Mutating a minibinder against a DUF4406 domain-containing protein

The target is a DUF4406 domain-containing protein from Bacillota: MKPYHNMLRIYISHPFSGDEKENRRRANNIAWALTMKYPDTLFINPLDAMRYAEYAALSYEQILEQCKCLLCACDAVYMAGAYQYSRGCTEERKTAITERIPVLTNGDELKHFIESHH

The starting binder: MKTQVERNIEEIEEILERARRRLGPEATAEAERLYRKYSDKLARDEDFVDIFRILGDDPDTLGIALAYLVFVARQFER

Predicted structure:
Amino acid sequence: MKPYHNMLRIYISHPFSGDEKENRRRANNIAWALTMKYPDTLFINPLDAMRYAEYAALSYEQILEQCKCLLCACDAVYMAGAYQYSRGCTEERKTAITERIPVLTNGDELKHFIESHH
Amino acid sequence: MKTQVERNIEEIEEILERARRRLGPEATAEAERLYRKYSDKLARDEDFVDIFRILGDDPDTLGIALAYLVFVARQFER
Repeated sequence: MKPYHNMLRIYISHPFSGDEKENRRRANNIAWALTMKYPDTLFINPLDAMRYAEYAALSYEQILEQCKCLLCACDAVYMAGAYQYSRGCTEERKTAITERIPVLTNGDELKHFIESHH
Repeated sequence: MKTQVERNIEEIEEILERARRRLGPEATAEAERLYRKYSDKLARDEDFVDIFRILGDDPDTLGIALAYLVFVARQFER
């Protein structure tokens, strides 16, 4: 068994385009609250974790491809915010489906997934 | 038929009442004060409502639910 294999890694897919500062803040709030409730689960917010890519002047498409790569290393994707109207979230959801990564679309599904998988 | 915002208000208030009963009025006072001031904004914030329900549906995380409400609501005061 590889180290840390039993720790769940959950990617947070949250809209970014539009009000980017507010979207990042909201995604961070979600990650913070969930981490306090599930301290043994790793929540990954790419809007904050991949922020260096903006400073490196990567294009939107380059950043999205790296986010998809990160998503594929996770055990599930939690779709947050107004994700239904986000092109980035739609791309991430499509990638998760193709790679057979569970997609969790609300808090009840997220809670059930975490509690049933430890 | 109730609107989604009306349902969200009921859920938030139910969780706050559970927190008051379990943790006492002193522990819930700041969350209740901020809710009274920003109830409409909180009830319209679907991200907040979704996470608040997760935290509030478990008695052992009611304190975290209160802290989360305070954290989110204080950002409206800026």

All structures and effects described here came from computation, and none was measured by experiment.

The first round tried D57S, and predicted affinity stayed about the same. The starting design had no reliable placement on the target, and the serine, in the binder's third helix, only grazed target K111. The starting sequence remained the template.

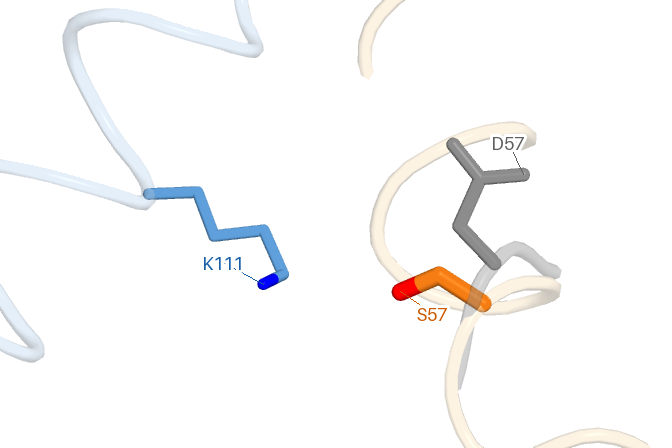
D57S near target K111, with the old side chain in gray, the new one in orange and target residues in blue. The close-ups each come from a single predicted structure, whose polar contacts are dashed; the description keeps to bonds found in a majority of the models.

With D47H+Y68F, predicted affinity fell. The mutations removed a negative charge from helix 3 and a hydroxyl from helix 4, but neither version docked convincingly, so contacts could not explain the fall. Both were dropped.

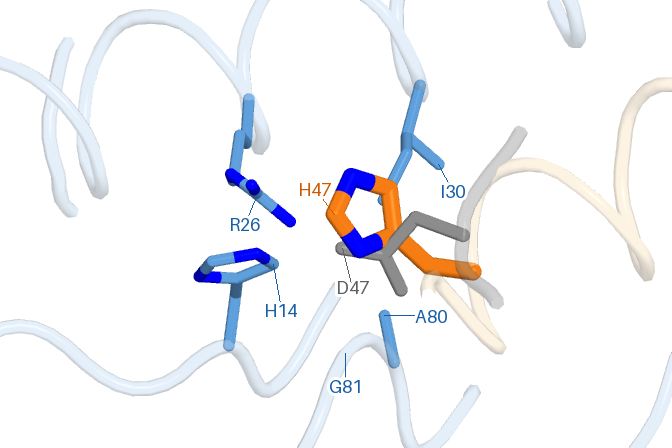
D47H with target H14, R26, I30, A80 and G81.

Q75K left the score essentially unchanged. A positive charge in place of this amide on helix 4 did not settle the binder's position, and the glutamine stayed.

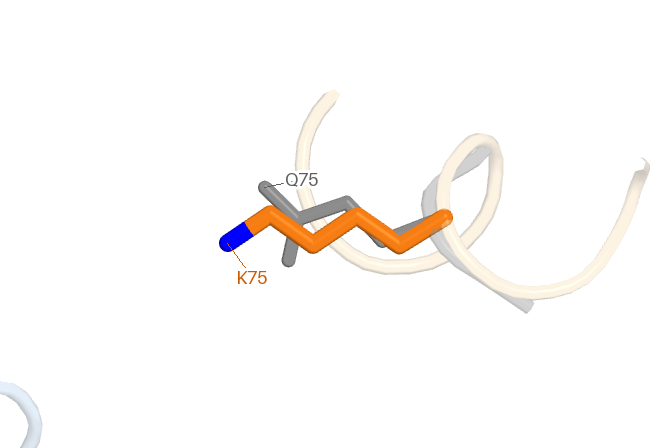
Q75K, with the old binder laid onto the new pose and no target residue close enough to draw.

I51M+L55K was inferior by the score. It made one hydrophobic side chain on helix 3 more flexible and exchanged another for a charged one. The binding mode was still too uncertain to suggest a reason, and the pair was discarded.

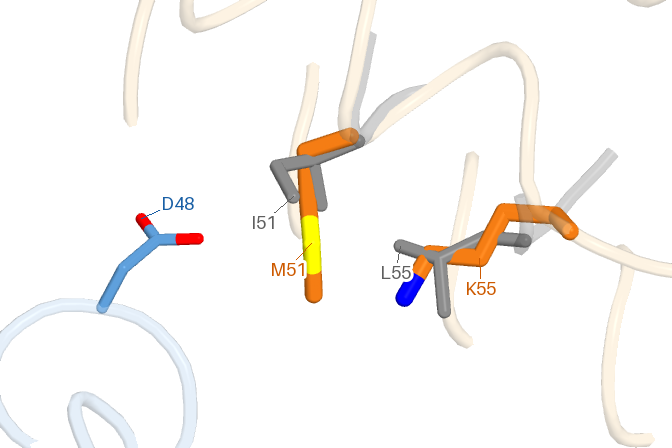
I51M+L55K near target D48, with the old binder laid onto the new pose.

Next came F71R+R78Q, and the modelled interface improved. The binder now took up a definite position, in which R71 on helix 4 hydrogen-bonded to target N29 and lay against target W32. Arginine suits such a spot because it can cover an aromatic ring while donating hydrogen bonds, which phenylalanine cannot donate. Q78, at the binder's C-terminus, made no lasting contact. That points toward R71, although the two were not tested separately. This design became the template.

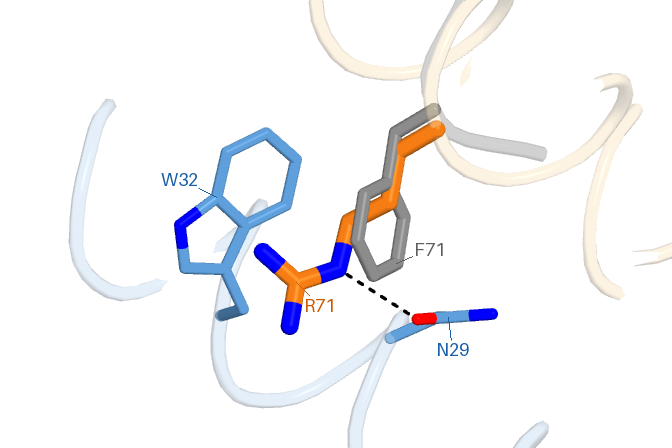
F71R with target N29 and W32.

Predicted affinity decreased with R53Y. Both side chains only brushed target D108, and the decrease came despite a new salt bridge from binder D57 to target K111. Arginine may have offered a useful attraction to the nearby aspartate even without close contact, and it was retained.

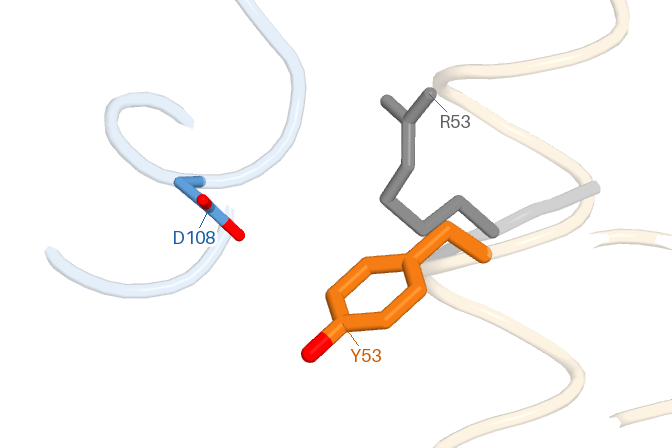
R53Y beside target D108.

D50N made no real difference to predicted affinity. The aspartate on helix 3 had hydrogen-bonded to target Y78 and the backbone of target G107, and rested on target N106. Asparagine kept only a glancing contact with Y78 and G107, which suggests that those bonds contributed little on balance. The template kept D50.

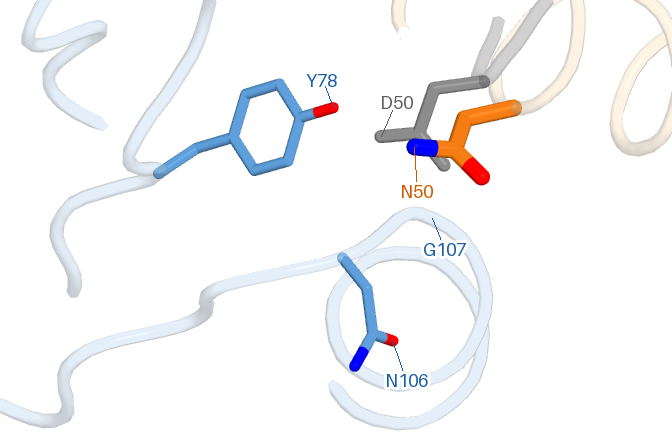
D50N with target Y78, N106 and G107.

Under I64L+Q75K, the modelled interface deteriorated sharply. In the template, I64 had rested on target M36, while Q75 lay along target R25 and hydrogen-bonded to it and to target N29. The mutant lost its defined placement altogether. Lysine next to an arginine would be expected to repel it, and cannot accept a hydrogen bond as glutamine does. Its earlier neutral result had come in a binder with no settled pose to lose. The altered branching at 64 may also have contributed, and neither mutation was kept.

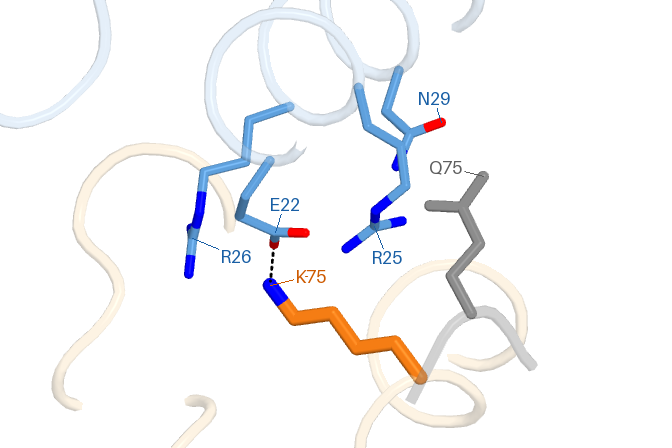
Q75K with target E22, R25, R26 and N29.

The following round combined I54L+Y68F, and predicted affinity rose. Leucine kept the isoleucine's contacts with target K37 and G107 and also reached target K111, perhaps because its branch lies farther from the backbone. F68 covered target N29, W32 and A33 just as tyrosine had, so the hydroxyl appeared dispensable. Elsewhere, binder D47 came against target G81 and binder T61 drew away from target K37. The credit could not be divided, and both mutations entered the template.

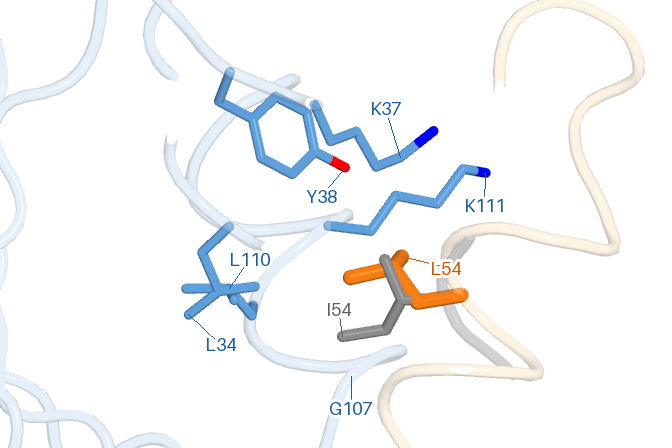
I54L with target L34, K37, Y38, G107, L110 and K111.

F68I+R71Y lowered predicted affinity steeply. These neighbors on helix 4 had both lain against target N29 and W32, with F68 also on target A33 and R71 hydrogen-bonded to N29. Afterward the binder could no longer be placed reliably. A β-branched residue at 68 and a rigid ring at 71 may have fitted the target's helix poorly, though either alone could have been responsible. The template was unchanged.

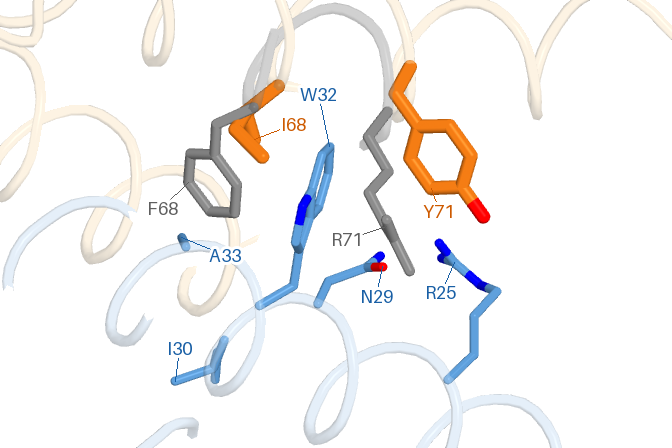
F68I+R71Y with target R25, N29, I30, W32 and A33.

F68L on its own proved superior by the score. Leucine stayed on target W32 and A33 but gave up target N29, against which binder R71 also stopped packing. On helix 3, D47 traded its packing on target G81 for target R26 and gained a hydrogen bond to target H14, while I51 reached target I30. The smaller side chain probably let the binder seat itself differently, to the benefit of the adjacent helix. L68 was carried forward.

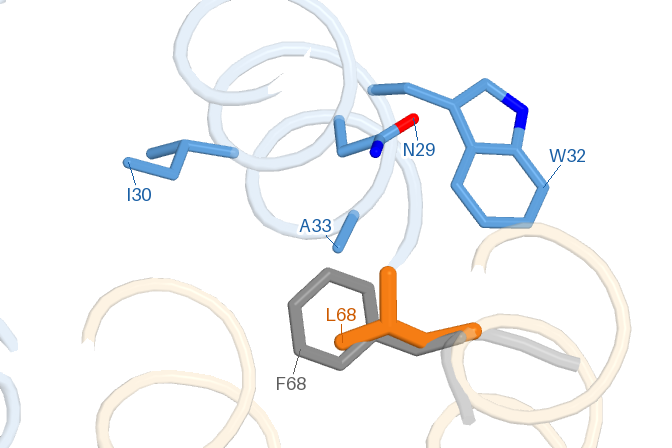
F68L with target N29, I30, W32 and A33.

Predicted affinity fell a long way with D40E. Neither residue at this position in helix 2 made a persistent contact with the target, so the interface offered no explanation for so large a response to one extra methylene. D40 stayed.

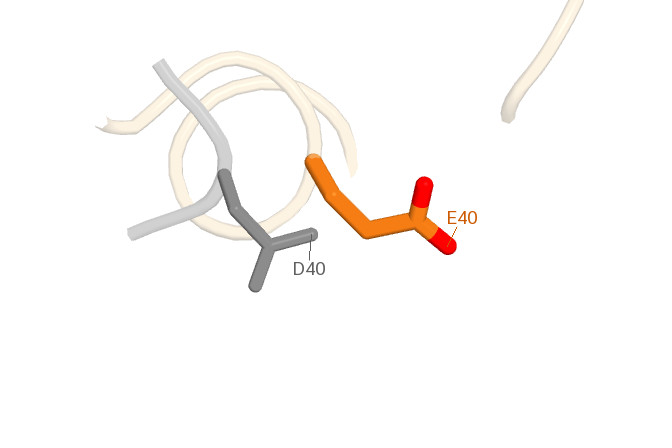
D40E, with no target residue close enough to draw.

The modelled interface deteriorated with E46Q. The glutamate on helix 3 had just reached target R26, whereas glutamine made no consistent contact. Binder D50 also lost its hydrogen bonds to target Y78 and G107, and binder I51 left Y78. The negative charge may have helped hold this end of the helix near the target's arginines, and it was preserved.

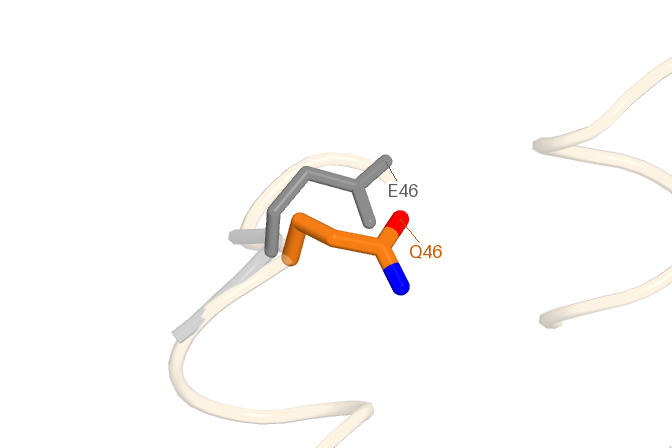
E46Q, with no target residue close enough to draw.

E46I+V72F also scored as inferior to the template. Isoleucine lost the faint contact with target R26, while phenylalanine packed against that arginine, where valine had only skimmed target N29. Helix 4 rearranged its contacts: I64 and A67 met target W32 and the R71 backbone hydrogen-bonded to target R25, but L68 left target A33 and Q75 stopped packing on R25. Binder I51 lost target L34 as well. The result fitted a preference for charge at 46, although the bulky ring may have shared the blame. Both were set aside.

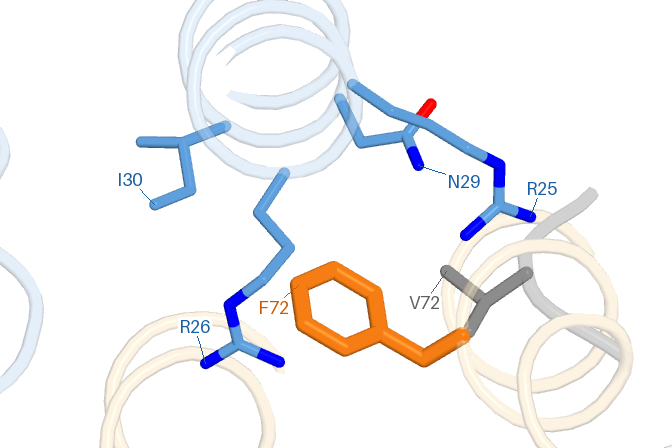
V72F with target R25, R26, N29 and I30.

For I51M+L55F, predicted affinity held roughly level. Methionine kept target I30 and L34 but lost target Y78, and phenylalanine extended the leucine's contact with target K37 to target A33 and L34. Binder D58 gained a salt bridge to target K111, D45 packed on target R26 and I64 on target K37. Against that, binder D50 lost its hydrogen bonds and L54 left K37. Gains and losses apparently cancelled, and the template stood.

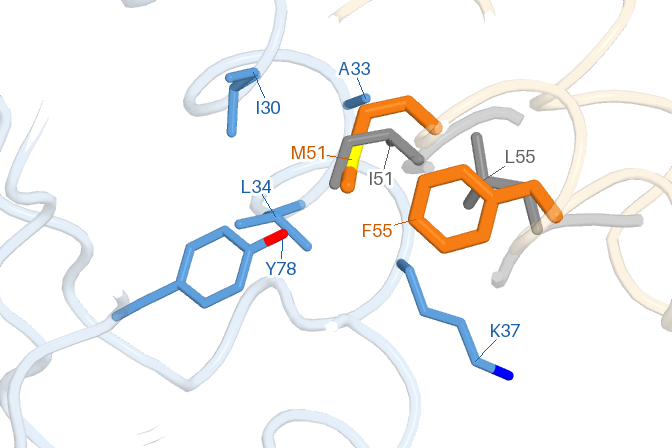
I51M+L55F with target I30, A33, L34, K37 and Y78.

T61S increased predicted affinity. In the current template, this threonine on helix 4 had lain against target K37 without a hydrogen bond. Serine kept the contact and added one, perhaps because losing the methyl group freed the hydroxyl to turn toward the lysine. Binder I64 now packed on K37 while L54 moved off it, and binder D45 packed on target R26. S61 joined the template.

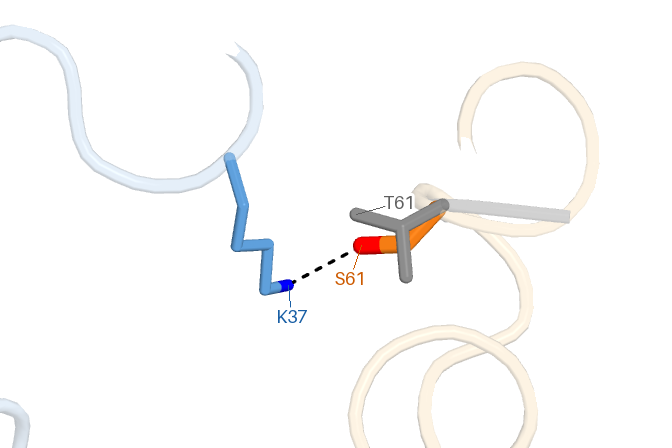
T61S with target K37.

With I15V+L68F, predicted affinity decreased greatly. Position 15, in helix 1, had no regular contact with the target in either form. F68 regained target N29 alongside W32 and A33, but binder D45 lost its salt bridge to target R25, and both D45 and D47 stopped packing on target R26, although D47 formed a salt bridge with it. This agreed with the earlier preference for leucine at 68, though the smaller valine may also have disturbed the binder's own fold. Neither mutation was adopted.

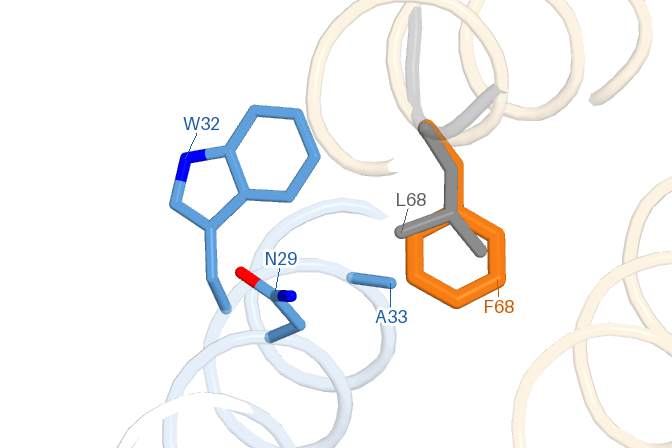
L68F with target N29, W32 and A33.

The best design was therefore the T61S template, carrying I54L+T61S+Y68L+F71R+R78Q. It was far superior to the start by the score, and its interface was modelled with confidence.

Its sequence: MKTQVERNIEEIEEILERARRRLGPEATAEAERLYRKYSDKLARDEDFVDIFRLLGDDPDSLGIALALLVRVARQFEQ

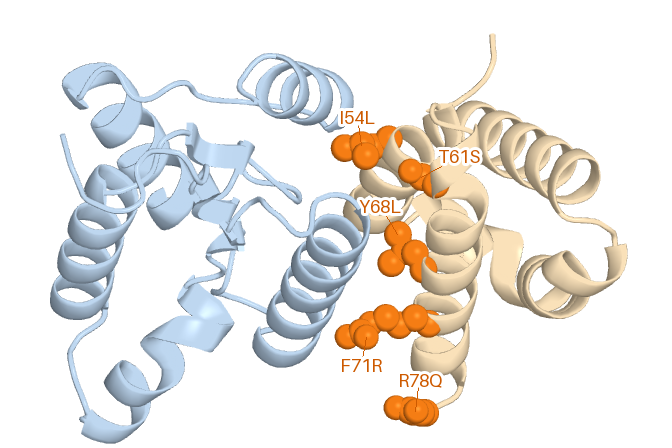
The final complex, with the target in pale blue, the binder in pale orange and side chains that differ from the start as orange spheres.

The predictions favored a binder that laid helices 3 and 4 against the target helix running through R25 to K37. Hydrophobic side chains of moderate size carried the middle: binder I51 on target I30, L34 and Y78, L54 on target G107, L110 and K111, L55 on target K37, I64 on target M36 and K37, and L68 on target W32 and A33. At 68, leucine was preferred to phenylalanine even though it touched less of the target.

Around these, the models favored polar partners. Binder R71 covered target W32 and hydrogen-bonded to target N29, beside binder V72, and the neutral amide of Q75 bonded to target R25 and N29. Target K37 took a hydrogen bond from the small S61 and a salt bridge from D58. Acidic residues suited the basic end of the site, with binder D45 bridging target R25 and R26, E46 nearby, and D47 bonding to target H14 and the G81 backbone. Binder D50 bonded to target Y78 and G107 but tolerated asparagine.

The predictions argued against neutralizing binder E46, replacing R53 with tyrosine, lengthening D40 or restoring phenylalanine at 68. Lysine at 75, leucine at 64, isoleucine at 68 and tyrosine at 71 also warrant caution, though they disrupted the docked template only as members of pairs.